# Designing a minibinder against a Solimonas DinB family protein

The target was a DinB family protein from Solimonas, and the sequence used may represent one domain of it.

Target sequence: MKSRPSFADVIDFNAAVVGQGRRLTEQLISRVETFSAAIGPHLRHIIEHYEALLDRQPGALVDYDHRARDRSVERNPDVAQQRLDSIVTKLRALAGHRPDEAVSVGFSIGIEGSDFHVSVSSLARELNFVASHAIHHYALIRPIALAAGLTLPDEFGKAPETVRHERLQWTN

The site was mostly helical. One part comprised target residues P41, H42, R44 and H45, with A38 and R69 on nearby loops. The other ran from H136 to A147 and included the nonpolar side chains of A139, L140, P143, I144 and L146.

Starting minibinder, 77 residues: ESDDEFVERLARRLANFVLRDFGVVIEPEYFYEPIKQALREYDEEELGPGELRREYSRRLSDKELKDLFTKVSIASL

Predicted complex (target, then binder):
Amino acid sequence: MKSRPSFADVIDFNAAVVGQGRRLTEQLISRVETFSAAIGPHLRHIIEHYEALLDRQPGALVDYDHRARDRSVERNPDVAQQRLDSIVTKLRALAGHRPDEAVSVGFSIGIEGSDFHVSVSSLARELNFVASHAIHHYALIRPIALAAGLTLPDEFGKAPETVRHERLQWTN
Amino acid sequence: ESDDEFVERLARRLANFVLRDFGVVIEPEYFYEPIKQALREYDEEELGPGELRREYSRRLSDKELKDLFTKVSIASL
Repeated sequence: MKSRPSFADVIDFNAAVVGQGRRLTEQLISRVETFSAAIGPHLRHIIEHYEALLDRQPGALVDYDHRARDRSVERNPDVAQQRLDSIVTKLRALAGHRPDEAVSVGFSIGIEGSDFHVSVSSLARELNFVASHAIHHYALIRPIALAAGLTLPDEFGKAPETVRHERLQWTN
Repeated sequence: ESDDEFVERLARRLANFVLRDFGVVIEPEYFYEPIKQALREYDEEELGPGELRREYSRRLSDKELKDLFTKVSIASL
């Protein structure tokens, strides 16, 4: 039986997940049209989720449904790469933070999005959420990238065993 | 065939195609809203309302399925 993962393990896992995207951009630096057509939008979506969490102001609400949609990120693989590198730096800066640090998360519910709900979560839980979200989008990227002739490591779009299980079980 | 039944059938075709050709399991339900969004955007650009349904009701080549998956996967991003 494995013990509970440490917060350092959670940080390392997120850095590895972000690293998968970063390595994908390396193949696309000279293939800007291929990037912007289909892969860039997924990476922008991943980047936006990480930034919503990591760039939050103290006490501020995290709203992952906020769609700033900085199109430079989805159009330019070098811009996406720079943002992913910045995310890794911010992840590593979390080493001094507590895993149970409270994070307030807001999201819209109801038929027309008329209700707004706030839940209190933890930093570690939100880091697991954004990593699982990224892996889901990597799985969607995988057919697109392979069809475009890109090389993907076998683990691309696959969680480590401890996280992959949760992704498959989150359906309601 | 209702619009909802058409969307469900197309979603199953995409899920089956992705599993068959790329070994990726994506639940058909994931595609429902993205298909609706992509079809609305496609209608606005290229085809009248009935023409889009006709275009995607016919047998699609592997290239056409790949292109549709790509468009659908990004429609709501």

The binder approached the first part with S73 and I74 on helix 4 and with its terminal L77. Its F22, V24, I26, Y30, K66 and F69 lay against the second. Each round made substitutions in the parent, meaning the best design so far, and was compared with it. All structures and outcomes here came from computation, not from measurement.

## Round 1: F22->W and L77->Y

With F22->W and L77->Y installed, the design was predicted to be a far inferior binder. In the parent, F22 on helix 1 rested against target P143 and L146. Binder L77 nestled among target P41, H42 and H45, while its backbone hydrogen-bonded to R44 and R69. The variant could not be placed reliably. The larger rings may have fitted poorly, but neither could be singled out. The starting design remained the parent.

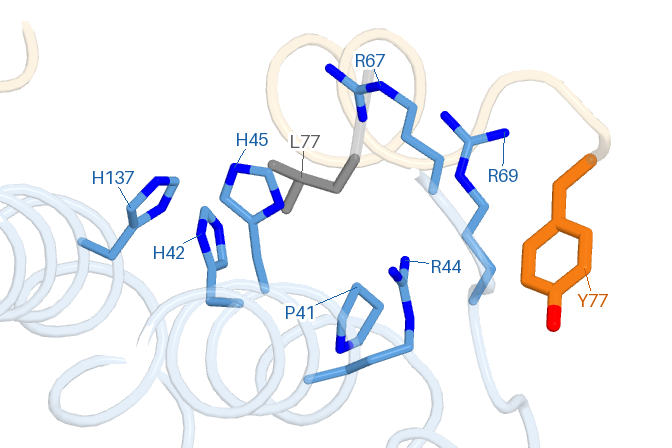
L77->Y laid onto the parent's pose near target P41, H42 and H45, with the old side chain gray, the new one orange and target residues blue. Each close-up shows one of several predicted models, with close polar atoms joined by dashes; the text counts only contacts that most of the models share.

## Round 2: S73->L and L77->D

The pair S73->L and L77->D amounted to a large loss for predicted binding and was dropped. No dependable pose emerged. Leucine lacks the hydroxyl with which binder S73 could hydrogen-bond to target H42, and aspartate put a charge where L77 had made nonpolar contact. Either could have been costly.

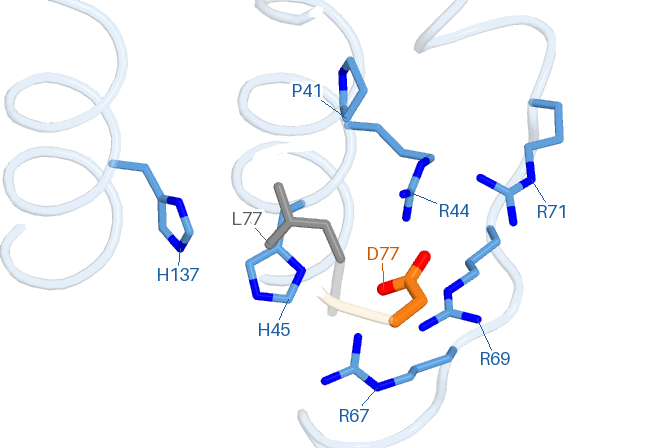
L77->D overlaid on the parent's pose, beside target P41, R44, H45 and R69.

## Round 3: V24->I and Y30->F

After V24->I and Y30->F, modelled target engagement was reduced, so the parent stood. Binder V24, in a loop, had touched target A139, and Y30 on helix 2 had leaned on target H136 and L140. Although the changes only added a carbon and removed a hydroxyl, the variant's placement was uncertain, and contacts could not explain the decline.

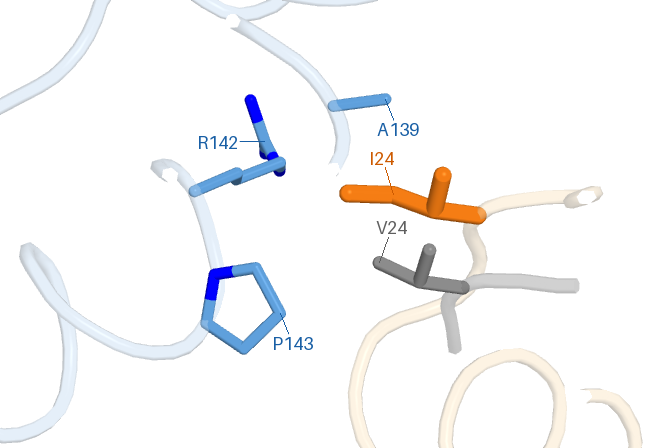
V24->I with target A139, R142 and P143.

## Round 4: F22->Y and L77->A

Carrying F22->Y and L77->A, the design was expected to bind far more weakly and was discarded. It had no trustworthy pose. Alanine probably left empty much of the space that leucine had filled against target P41, H42 and H45, though the new hydroxyl at binder position 22 may also have contributed.

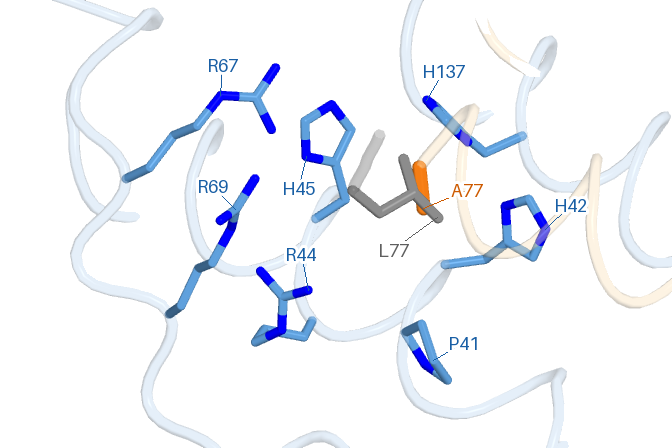
L77->A superimposed on the parent's pose, near target P41, H42 and H45.

## Round 5: Y30->R and K66->L

Together, Y30->R and K66->L were a gain for predicted binding. Binder R30 gave up tyrosine's contact with target L140 but stayed against H136 and hydrogen-bonded to it. On helix 4, L66 touched target A147 as lysine had, plausibly a better match for that nonpolar residue. Elsewhere, binder I74 reached target H42, and binder L77 reached target H137. Both substitutions entered the new parent, their separate contributions unknown.

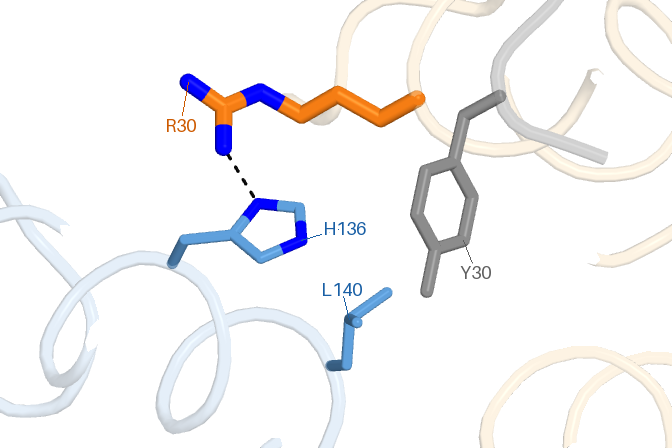
Y30->R with target H136 and L140.

## Round 6: S76->A and L77->N

With S76->A and L77->N, computed engagement fell far below that of the parent, which was retained. Binder S76 had only grazed target R69, whereas L77 had sat against target P41, H42, H45 and H137. That made the polar asparagine the likelier cause, although there was no reliable pose to inspect.

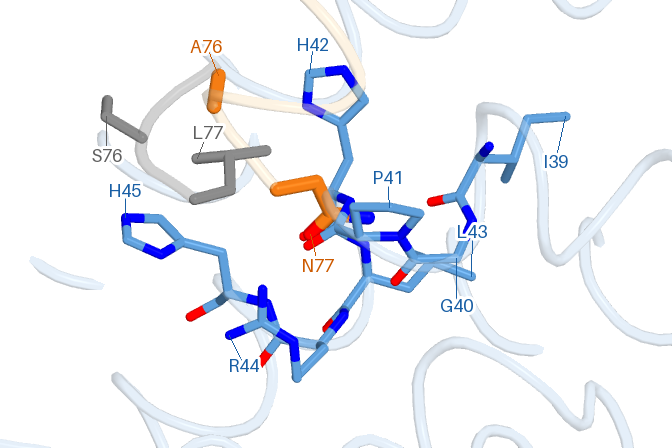
L77->N and S76->A laid onto the parent's pose, beside target P41, H42, R44 and H45.

## Round 7: S73->Y and L77->Y

Installing S73->Y and L77->Y gave a far poorer predicted binder, and neither was kept. The model found no convincing placement. Both original side chains had contacted target H42, so a pair of bulky rings may have crowded that area and disrupted serine's hydrogen bond.

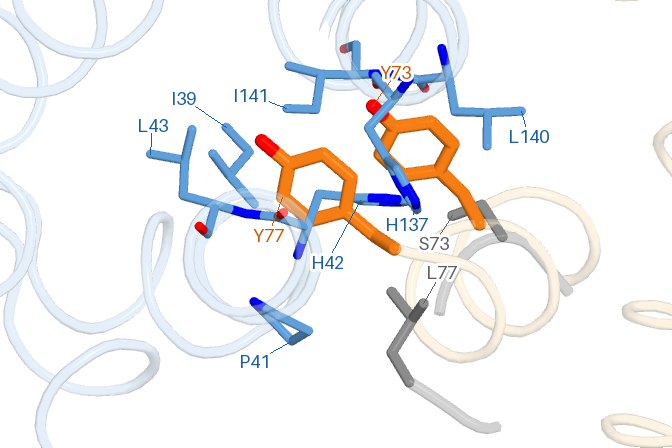
L77->Y and S73->Y overlaid on the parent's pose, with target P41, H42, H137 and L140.

## Round 8: R30->K and F69->H

The combination of R30->K and F69->H was a large gain for predicted binding. On binder helix 4, H69 preserved phenylalanine's packing against target L140, P143 and I144 and added a hydrogen bond to the L140 backbone. Binder K30 still touched target H136, without arginine's hydrogen bond.

Elsewhere, the backbone of binder F22 gained a hydrogen bond to target R142, and binder F31 and S73 met target L140. Histidine's ability to pack and donate a hydrogen bond offered a plausible explanation, but its effect was not separated from lysine's. This variant became the parent.

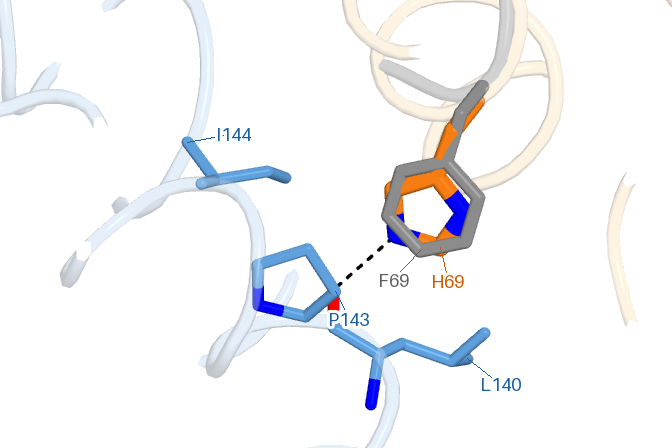
F69->H with target L140, P143 and I144.

## Round 9: H69->N and S73->D

Following H69->N and S73->D, modelled engagement was greatly reduced, leaving the parent unchanged. No reliable complex was obtained. Asparagine can hydrogen-bond but lacks the ring that had covered target L140, P143 and I144. Aspartate may also have been hard to bury beside target H42 and L140.

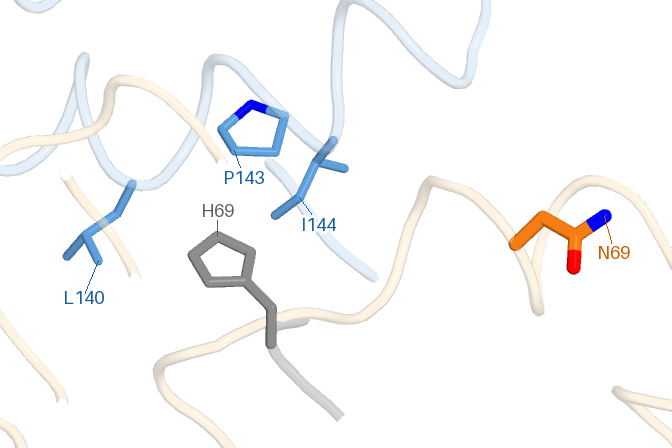
H69->N superimposed on the parent's pose, near target L140, P143 and I144.

## Round 10: F22->Y and H69->W

With F22->Y and H69->W in place, the design was predicted to be an inferior binder and was set aside. Binder W69 reproduced histidine's contacts, including the hydrogen bond. Y22 stayed against target P143 and L146 but lost its backbone bond to R142. Binder I26 and K30 lost contact with target A139 and H136, respectively, while binder V24 reached target P143 and the L77 backbone bonded to target R44. The larger rings may have shifted the fit unfavorably.

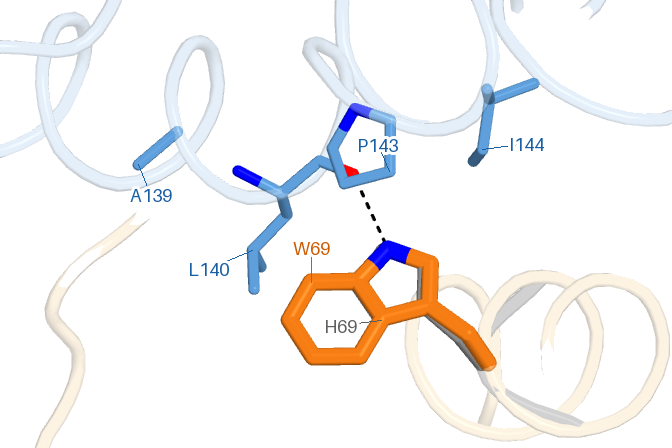
H69->W with target A139, L140, P143 and I144.

## Round 11: R54->E and I74->T

The substitutions R54->E and I74->T came out as a loss for computed binding and were not adopted. Binder position 54, on helix 3, had no persistent target contact in either form. T74 touched target A38 in place of isoleucine's P41 and H42. Its polar hydroxyl may have suited this surface poorly, though an indirect effect of the charge reversal remained possible.

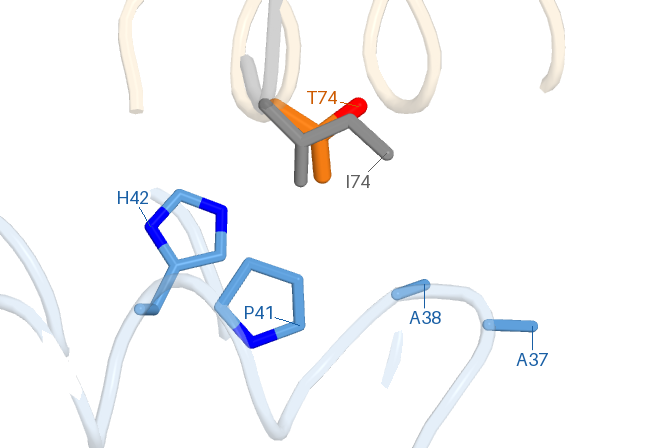
I74->T with target A37, A38, P41 and H42.

## Round 12: V24->A and F31->M

After V24->A and F31->M, predicted engagement was comparable to that of the parent, which stayed in place. Binder A24 kept contact with target A139 but no longer reached R142. On helix 2, M31 lay against target L140 as phenylalanine had. Both positions appeared to tolerate these nonpolar alternatives, unless opposing effects cancelled.

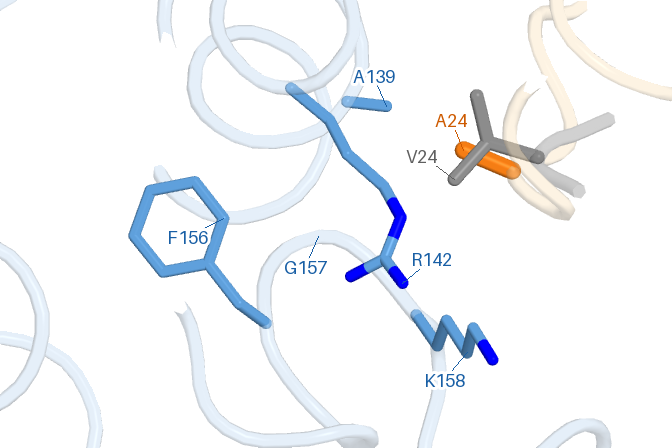
V24->A with target A139, R142, F156, G157 and K158.

## Round 13: F31->L and I74->V

With F31->L and I74->V installed, the design was predicted to be a superior binder and became the parent. Binder L31 only brushed target L140, V74 exchanged target P41 and H42 for A38, and binder L77 lost contact with target H137. These sparser contacts did not explain the improvement. Valine touched the same residue as the similarly sized threonine of round 11, hinting that a nonpolar side chain suited position 74, although the accompanying substitutions differed.

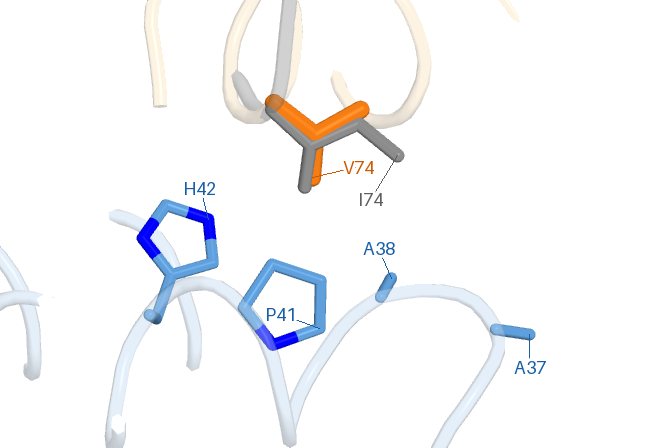
I74->V with target A37, A38, P41 and H42.

## Round 14: F22->Y and L77->T

Taken together, F22->Y and L77->T were a loss for predicted binding, and the parent was kept. Binder Y22 preserved phenylalanine's contacts. T77 still touched target P41 and H42 and kept the backbone hydrogen bond to R69, but traded packing against H45 for backbone bonds to R44 and H45. Those extra bonds apparently could not offset the reduced packing, the tyrosine, or both.

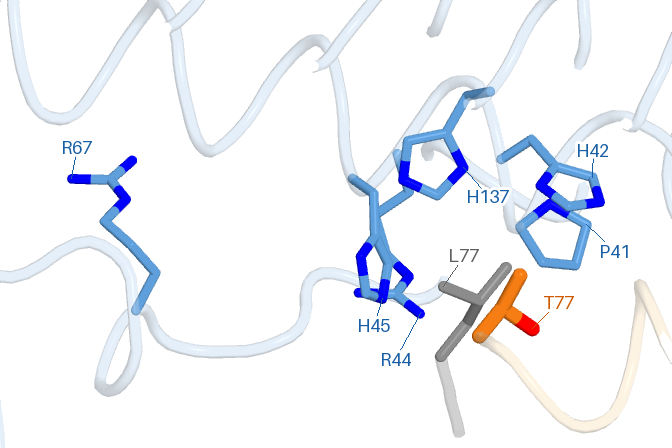
L77->T with target P41, H42, R44 and H45.

## Round 15: F22->Y and V24->T

With F22->Y and V24->T, modelled engagement was lower than the parent's, and neither was carried forward. Binder Y22 again kept the existing contacts. T24 stayed against target A139 and R142 and hydrogen-bonded to R142, but lost valine's contact with G157 and K158. The cost of removing water from either new hydroxyl may have outweighed the added bond.

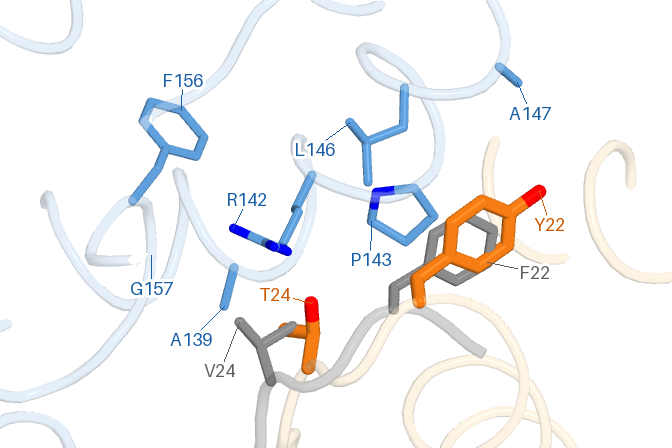
V24->T and F22->Y with target A139, R142, P143, L146 and G157.

## The final design and what the predictions favored

The best design came from round 13 and was predicted to bind far better than the start, with a confidently modelled interface. Its net substitutions were Y30->K, F31->L, K66->L, F69->H and I74->V.

Final sequence: ESDDEFVERLARRLANFVLRDFGVVIEPEKLYEPIKQALREYDEEELGPGELRREYSRRLSDKELLDLHTKVSVASL

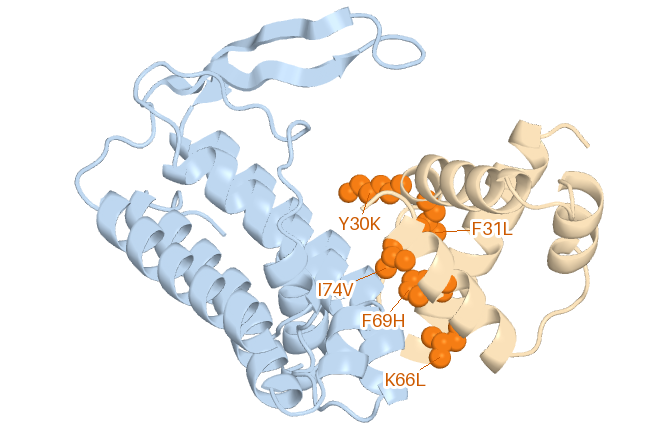
The whole final complex, with the target pale blue, the binder pale orange and side chains that differ from the start shown as orange spheres.

The predictions favored nonpolar packing supported by well-placed hydrogen bonds, although paired substitutions made each positional preference an inference. Around target L140, P143 and I144, they favored histidine at binder position 69, a compact ring that also bonded to the target backbone. Binder V18, F22, I26, L66 and T70 completed that patch. Phenylalanine was preferred at 22, since every variant with tyrosine or tryptophan there fared worse. Nearby, the predictions favored a small nonpolar residue at binder position 24, a nonpolar one at 31, and a long basic side chain at 30 against target H136.

Around target A38, P41, H42 and H45, they favored a small hydrogen-bonding serine at binder position 73, valine at 74 and leucine at 77. Every variant that replaced L77 did worse, whether the new residue was aromatic, small, polar or charged. The predictions also argued against bulk or negative charge at 73, asparagine or tryptophan at 69, and trading nonpolar contact at 24 or 77 for extra hydrogen bonds.